# Mutating a minibinder against ribosomal RNA large subunit methyltransferase H

Target, the methyltransferase from Synergistales (possibly one domain of it): MKVRIRVVGAPKTHYYREGMEDYLRRLQKYLPVSLEFVREKSGRSDKARAVREESLNLLDGVPERDHVVLLDVKGQARGSVEFSKWLYRVLGQTRGSLVFCIGGPYGVSRKLIDRADSRISLSSMTLPHEMCLLLLLEQLYRAATIQAGGSYHH

Starting design, an 85-residue minibinder: GKQKGYLMVLVDGPKDATPEEVEEAIKREVREQLEKMGYNEELIEKVQRQALENFRSGKYYYDEDDDLYFIMAGPYEYDAEDLLQ

Co-folded model of the target and the binder:
């Protein structure tokens, strides 16, 4: 799988699950993407340990050759055309997979921040992680249609 | 703890393909993808069975323009024991 998405916490709302499946289906003809959800641990009293465990699980089975992209409100923001160009440049340069990581509500560990090869922002606004995941999937689909010359992007 | 994965597999399904031919393609695609993700044989076989159940029960999308099946091979649960070293 060339693109993997790893998220702390699976979507629980039926609406978000349906949207997730729809964009996954649309993506498969352009850019195969897998989703992996790690268990959210932020409800524990030791929040620092919960964040460290979540971040370790996000990186579990991710080799050093993979390009890790951390989604972060303070990351690099791009418009859709520039995001498409960035995405396909990195896909062409990476020997392994491209791995997008979405942390839980209390953020990610320093180890994950240091491991990340890229930090990107999809919005300067705070979003629920279910909506962040859906937005990422929609933007990946949009990027793929831009690359293919399709009419989805106006 | 246990974690969840979602894998949607895309397999060719020309109109003259038998269900058995499509099922073999599903198993092959699930194996190929999960091996690349580092999963062991026991988990691969479990996810193959889940994808086949989805196909057999009509839980799939078929694209008539391109003659393709889209089958969800998930959600599946896994932990560190399901990964190869």
């Amino acid at each position: 799988m060339k693109v993997r998405i790893r998220v702390v916490g699976a979507p629980k709302t039926h609406y978000y699950r349906e949207g997730m499946e729809d964009y996954l289906r649309r993506l498969q003809k352009y850019l195969p993407v897998s989703l992996e959800f790690v268990r959210e641990k932020s409800g524990r009293s030791d929040k620092a340990r919960a964040v460290r465990e979540e971040s370790l699980n996000l990186l579990d089975g991710v080799p050093e050759r993979d390009h890790v992209v951390l989604l972060d409100v303070k990351g690099q923001a791009r418009g859709s055309v520039e995001f498409s160009k960035w995405l396909y440049r990195v896909l062409g340069q990476t020997r392994g997979s491209l791995v997008f990581c979405i942390g839980g509500p209390y953020g990610v560990s320093r180890k994950l921040i240091d491991r990340a090869d890229s930090r990107i922002s999809l919005s300067s606004m705070t979003l629920p992680h279910e909506m962040c995941l859906l937005l990422l999937l929609e933007q990946l689909y949009r990027a793929a249609t831009i690359q293919a010359g399709g009419s989805y992007h106006h | 703890g246990k974690q969840k994965g979602y894998l949607m597999v895309l397999v060719d399904g020309p109109k003259d393909a038998t269900p058995e031919e499509v099922e073999e393609a599903i198993k092959r695609e699930v194996r190929e993808q999960l091996e690349k993700m580092g999963y062991n044989e026991e988990l691969i076989e479990k996810v193959q069975r889940q994808a086949l159940e989805n196909f057999r029960s009509g839980k799939y999308y078929y694209d008539e323009d391109d003659d393709l099946y889209f089958i969800m091979a998930g959600p599946y649960e896994y932990d560190a024991e399901d990964l190869l070293q």

The site on the target includes a strand from V33 to V38, a second strand bearing K2, R4 and R6, and a helix bearing E21, L24, R25 and Q28. K29 and D60 lie in loops.

All structures and outcomes here are computed predictions of the complex, and none is measured. Each variant is built on the running best and compared with it. At first that is the starting design, which cannot be placed on the target with confidence.

## 1. Q3T/K4T/K59R

Q: What follows from Q3T/K4T/K59R, in the binder's first strand and a loop?

A: The variant ranks higher and becomes the running best. A reliable pose appears: binder T3 rests against target E36, and binder T4 forms a backbone-to-backbone hydrogen bond with target F37. R59 makes no lasting contact. Threonine's branched side chain suits strands, so it may help the two proteins pair, though no mutation is tested separately.

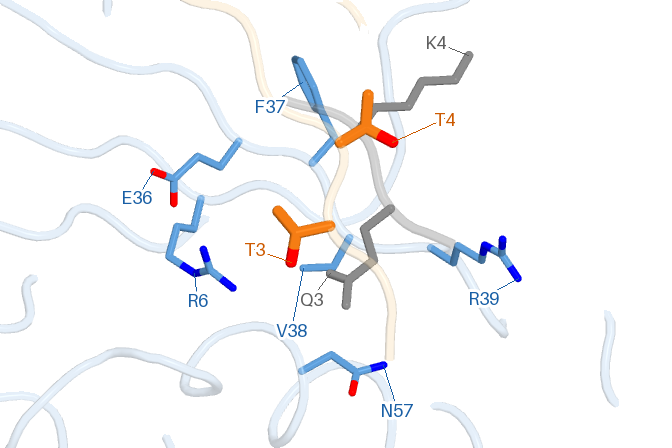
Q3T and K4T near target E36, F37 and V38, with old side chains gray, new ones orange and target residues blue. These views use one predicted model apiece and draw its polar contacts as dashes; the text follows the consensus of the predictions, so the two can differ.

## 2. L10D/F70H

Q: How does L10D/F70H fare, in the binder's first and third strands?

A: It is strongly disfavored by the calculation, and the pose becomes uncertain. Binder L10 lay against target K29, and F70 against target R25, Q28 and K29. Though polar at their tips, these target side chains have carbon-rich stems, which more polar replacements may cover poorly.

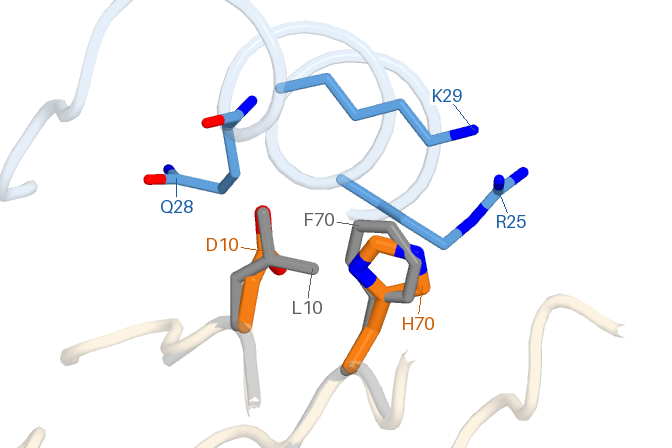
F70H and L10D, overlaid on the earlier pose, with target R25, Q28 and K29.

## 3. Y6E/F70Q

Q: Can Y6E/F70Q replace two aromatic rings in the binder's strands?

A: This variant ranks far lower, with no dependable placement. Binder Y6 paired its backbone with target L35 and leaned on target F37, while F70 covered the target helix. Glutamate could still make the backbone bond, so the missing rings are the likelier cause.

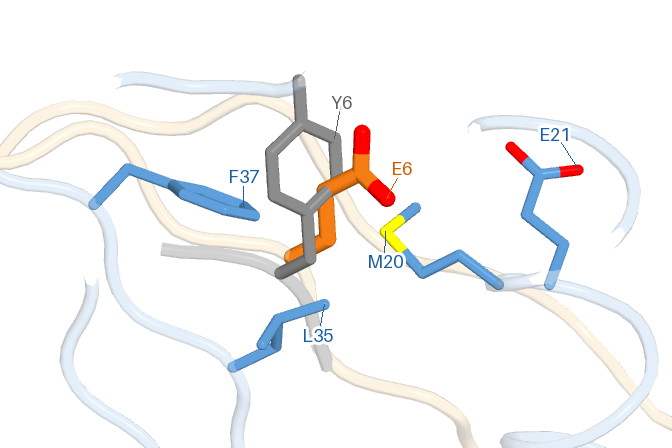
Y6E, overlaid on the earlier pose, with target E21, L35 and F37.

## 4. T3P/M8A

Q: What does T3P/M8A do to the binder's first strand?

A: The ranking drops sharply, and the binding mode is unresolved. Binder T3 touched target E36, and M8 nestled among target L24, R25 and Q28. Proline tends to distort strands and alanine is too short to fill methionine's space, so either could be responsible.

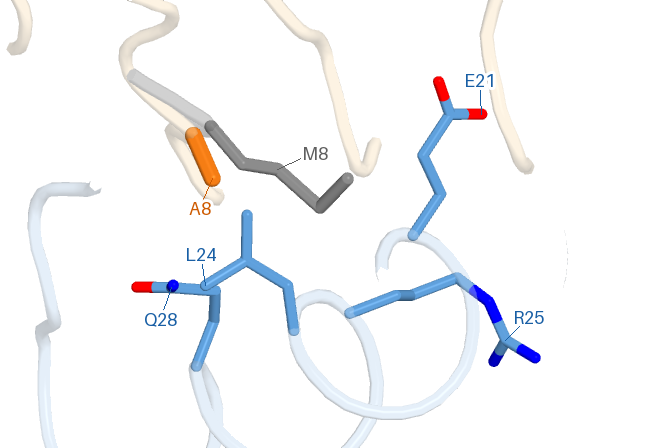
M8A, overlaid on the earlier pose, with target L24, R25 and Q28.

## 5. T4E/M8E

Q: How are two glutamates, T4E/M8E, received in that strand?

A: The calculation heavily disfavors them and finds no trustworthy pose. Binder T4 supplied the backbone bond to target F37, and M8 the nonpolar contact with target L24. A charge at position 8 is probably costly to bury, even with target R25 nearby, but T4E may contribute too.

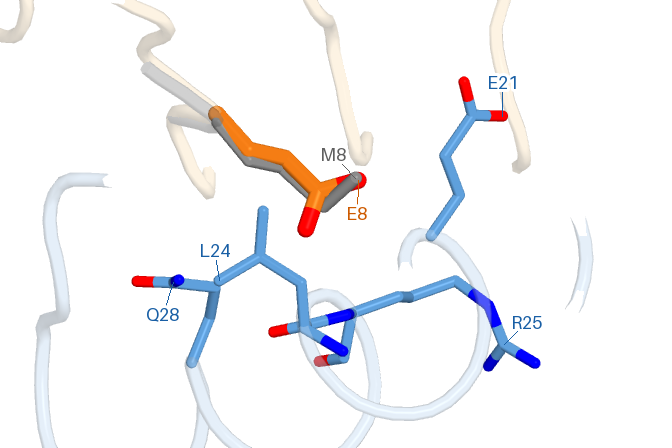
M8E, overlaid on the earlier pose, with target E21, L24 and R25.

## 6. D66K/F70L/L83F

Q: Where does D66K/F70L/L83F rank, with changes in two binder loops and the third strand?

A: It ranks much lower, and its position on the target is unclear. Binder D66 formed a salt bridge with target K29, which lysine would be expected to repel. F70L also removes the ring from the target helix, while L83 only grazed target G61. Their shares cannot be separated.

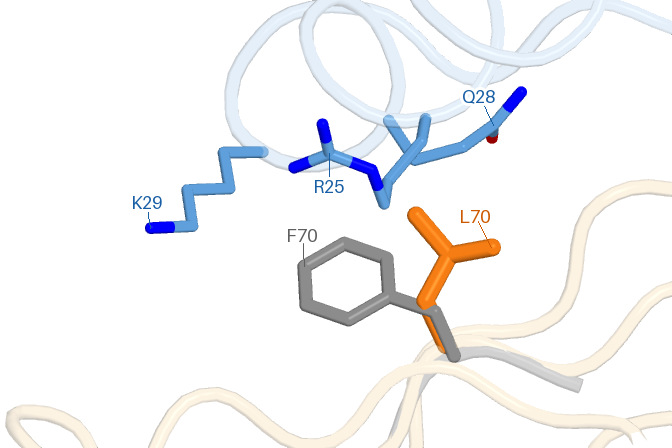
F70L, overlaid on the earlier pose, with target R25, Q28 and K29.

## 7. T3P/M37F

Q: What comes of T3P/M37F, in the binder's first strand and its helix?

A: The pair is strongly disfavored, leaving no convincing pose. Binder T3 met target E36, and M37 met target S34. Both variants containing T3P fare badly, which casts suspicion on the proline and says little about M37F itself.

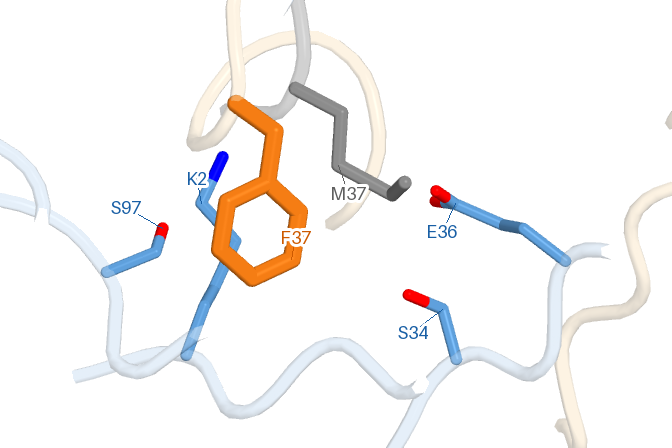
M37F, overlaid on the earlier pose, with target K2, S34 and E36.

## 8. T3Q/N40S/Y60H

Q: How does T3Q/N40S/Y60H do, restoring the binder's original glutamine and altering two loops?

A: It ranks lower, and confidence in the pose is lost. Binder N40 and Y60 had no persistent target contacts, whereas T3 sat against target E36. That points toward the threonine, although the loop mutations could act through the binder's fold.

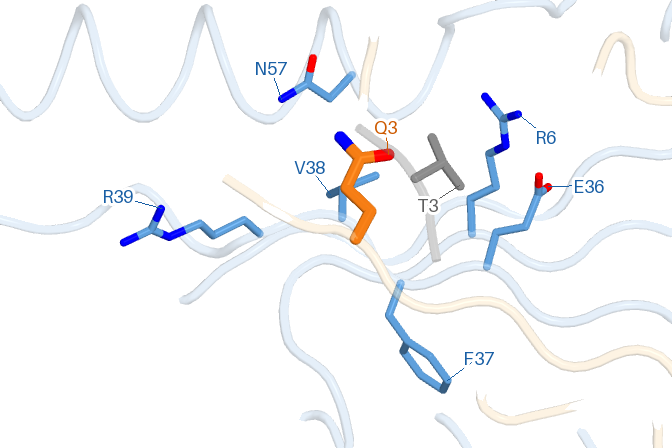
T3Q with target R6, E36 and V38.

## 9. M8K

Q: What is the effect of M8K alone, in the binder's first strand?

A: The variant ranks far lower and has no settled pose. Lysine is about as long as methionine, but it brings a positive charge to the spot among target L24, R25 and Q28. This single mutation suggests that binder position 8 needs nonpolar character as well as length.

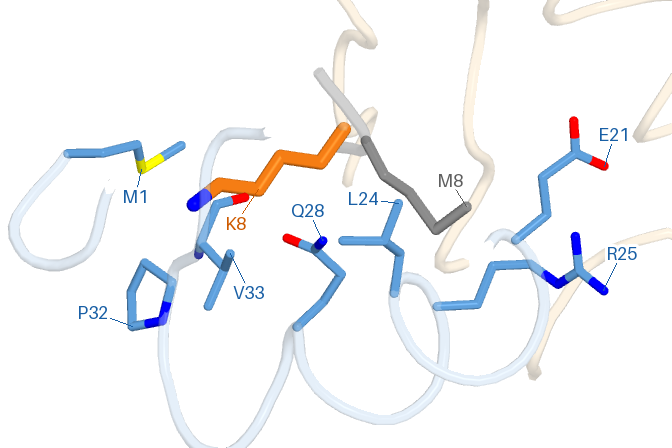
M8K with target L24, R25 and Q28.

## 10. K36D/F70D

Q: How do the aspartates of K36D/F70D fare in the binder's helix and third strand?

A: They are disfavored by the calculation, and the placement turns doubtful. Binder K36 had no stable contact, while F70 spread over target R25, Q28 and K29. An acid might seem to suit that basic patch, but any attraction apparently fails to offset the changes.

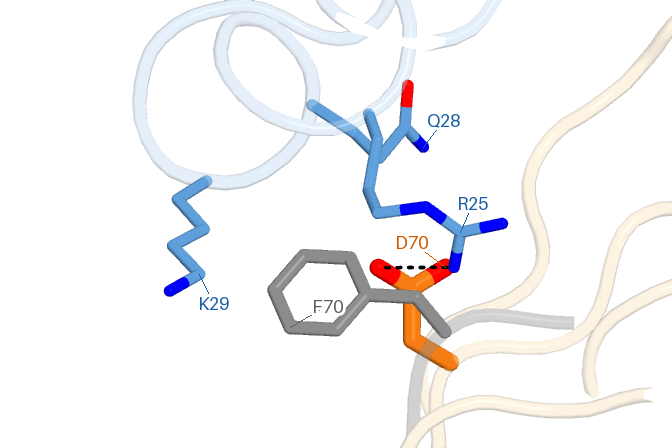
F70D with target R25, Q28 and K29.

## 11. G5I/M8G/M72F

Q: What happens when G5I/M8G/M72F redistributes bulk across the binder's strands?

A: The design falls far down the ranking, without a reliable pose. Binder G5 brushed target L35 and E36, M8 lay on the target helix, and M72 touched target E21 and L24. Glycine removes the side chain at 8 altogether, and the larger residues may crowd their neighbors.

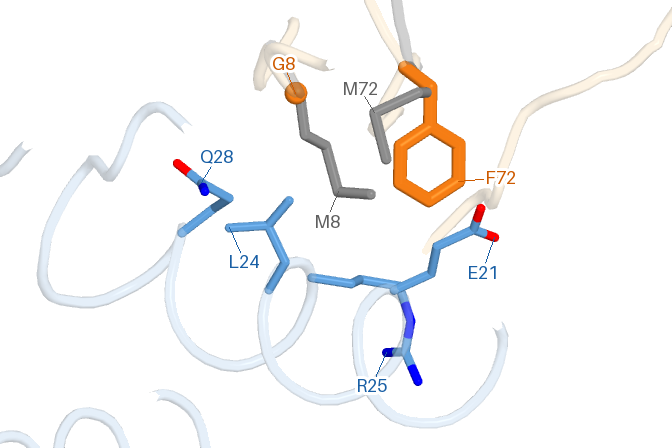
M72F and M8G, overlaid on the earlier pose, with target E21, L24, R25 and Q28.

## 12. T3Q/D66P/A80V

Q: How is T3Q/D66P/A80V judged, in the binder's first strand and two loops?

A: It is heavily disfavored, and no clear binding mode emerges. The variant replaces binder T3 beside target E36, removes the acid that paired with target K29, and enlarges A80, which skimmed target D60. Any of these could contribute.

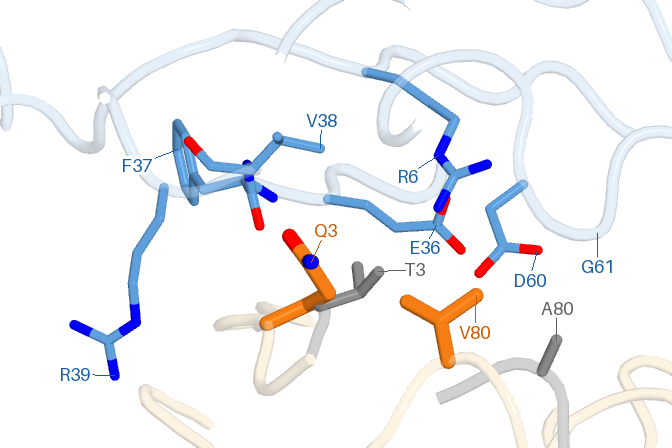
T3Q and A80V with target E36, V38, D60 and G61.

## 13. A80L

Q: What does A80L do by itself, in the binder's final loop?

A: It ranks lower, with an uncertain pose. Binder A80 had only marginal contact with target D60, so lost packing hardly explains the result. Leucine may be too bulky beside that aspartate, or may shift the loop.

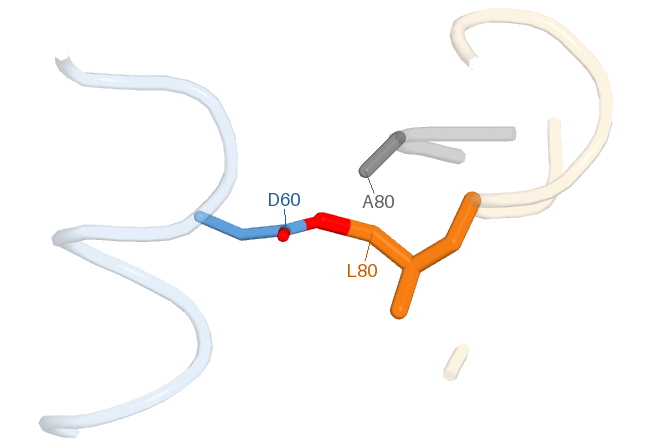
A80L with target D60.

## 14. M72E/A80P

Q: Where does M72E/A80P land, changing the binder's third strand and final loop?

A: It lands much lower in the ranking and cannot be placed reliably. Binder M72 lay against target E21 and L24, so glutamate would face a like charge and a hydrophobic side chain. Proline may also constrain the loop near target D60.

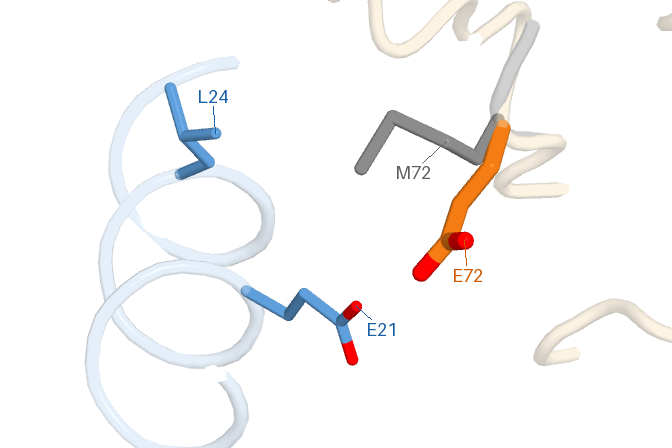
M72E with target E21 and L24.

## 15. T4P

Q: What is the result of T4P alone, in the binder's first strand?

A: The calculation strongly disfavors it, and the pose is no longer dependable. Binder T4 was hydrogen-bonded to target F37 through the backbone. Proline lacks an amide hydrogen and restricts backbone shape, so it probably breaks the strand pairing.

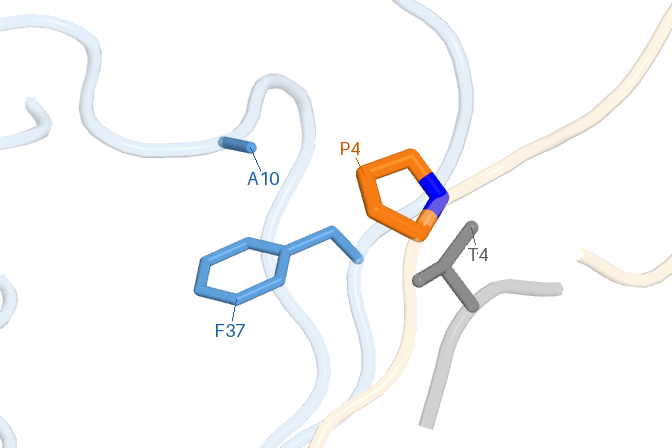
T4P with target A10 and F37.

## 16. M37F/Y78F

Q: What do the phenylalanines of M37F/Y78F bring to the binder's helix and fourth strand?

A: The variant ranks far higher and is the new running best. Where binder M37 reached only target S34, F37 also covers target K2, V3 and R4. Binder Y78 grazed target R4, R6 and E36, whereas F78 settles against E36. Binder A80 now rests on target D60 and hydrogen-bonds to it through its own backbone.

The broad ring at 37 plausibly helps by spanning both target strands, though Y78F may share the credit. In hindsight, T3P looks the likelier problem in variant 7.

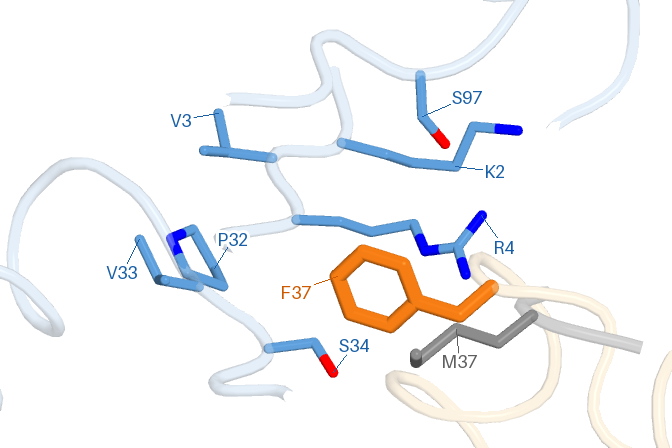
M37F with target K2, V3, R4 and S34.

## 17. Y39F

Q: Does removing a hydroxyl with Y39F matter in the loop after the binder's helix?

A: The change is favored by the calculation and joins the running best. Binder Y39 lightly touched target S34 and E36, and F39 keeps only the faint contact with E36. The contacts do not explain the gain.

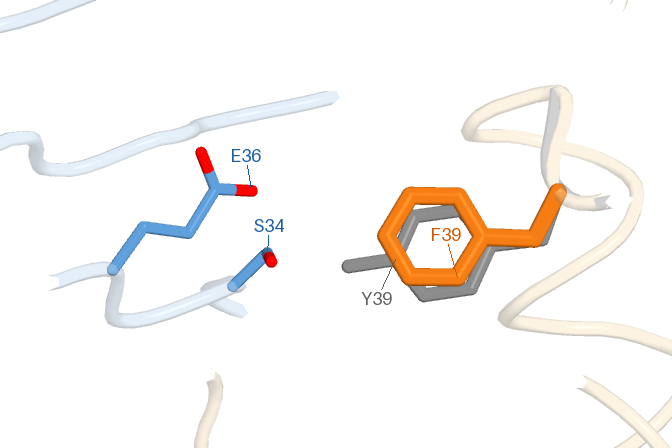
Y39F with target S34 and E36.

## 18. L10A/K36A

Q: How does L10A/K36A fare, shortening side chains in the binder's first strand and helix?

A: It ranks higher, and both alanines are carried forward. Binder L10 touched target Q28 and K29, while A10 keeps only Q28. Binder K36, which had come to lie against target K2, gives way to an alanine that scarcely reaches it. Binder F37 extends onto target P32 and V33, and a salt bridge between binder D63 and target K29 disappears.

Removing a positive charge beside target K2 may let the helix settle closer, but neither mutation is isolated.

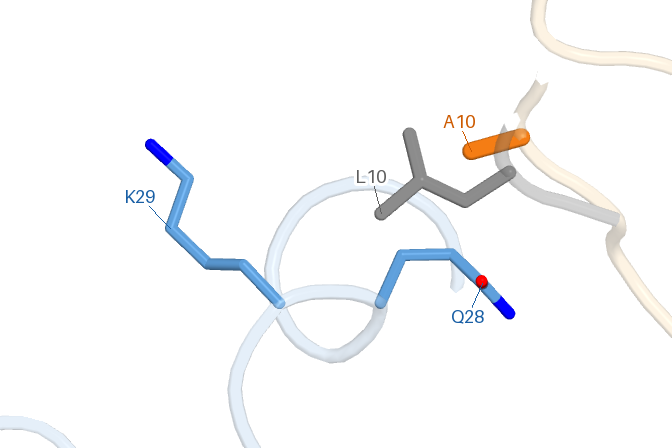
L10A with target Q28 and K29.

## 19. F39M/F70L

Q: What follows when F39M/F70L swaps rings for aliphatic side chains in a binder loop and the third strand?

A: The variant ranks far lower, so the running best stands. Binder F39 brushed target R4 and E36, but M39 holds no regular contact. L70 still meets target R25 and Q28, as F70 did. Binder F37 loses target P32 and V33, and a new hydrogen bond from binder T3 to target R6 evidently does not compensate. Either ring may help seat the binder.

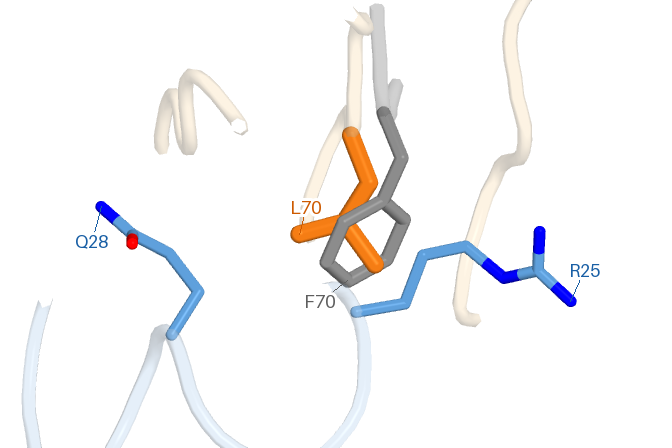
F70L with target R25 and Q28.

## What the predictions favor against this target

The best design overall is variant 18, carrying Q3T/K4T/L10A/K36A/M37F/Y39F/K59R/Y78F. It ranks far above the start, and its interface is predicted with confidence.

Final sequence: GKTTGYLMVAVDGPKDATPEEVEEAIKREVREQLEAFGFNEELIEKVQRQALENFRSGRYYYDEDDDLYFIMAGPYEFDAEDLLQ

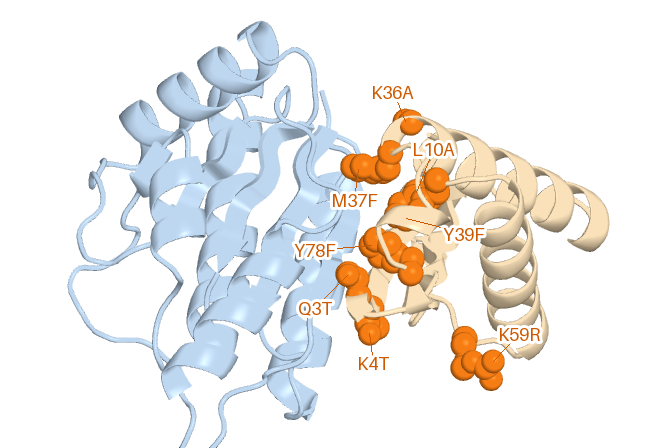
The final complex, with the target pale blue, the binder pale orange and side chains that differ from the start as orange spheres.

The predictions favor a binder strand paired with the target's, with binder T4 and Y6 bonding through their backbones to target F37 and L35. The best design has threonines at 3 and 4, and the ring of Y6 against target F37.

Against the target helix, they favor nonpolar side chains: methionine at binder positions 8 and 72, and phenylalanine at 70. Binder Y61 adds contact with target R25, and alanine suffices at 10. Every variant replacing M8 or F70 ranks lower, though only M8K is tested alone.

Across the target strands, they favor phenylalanine at binder position 37, covering target K2 to R4 and P32 to S34, with alanine at 36 and phenylalanines at 39 and 78. Near target D60, the best design keeps a small A80 and a salt bridge from binder K2.

The predictions argue against proline in the pairing strand, leucine at 80, and charges at 8, 70 or 72, the last two judged only alongside other mutations. Although this target surface is rich in charged residues, the modelled binding rests mainly on backbone pairing and nonpolar packing.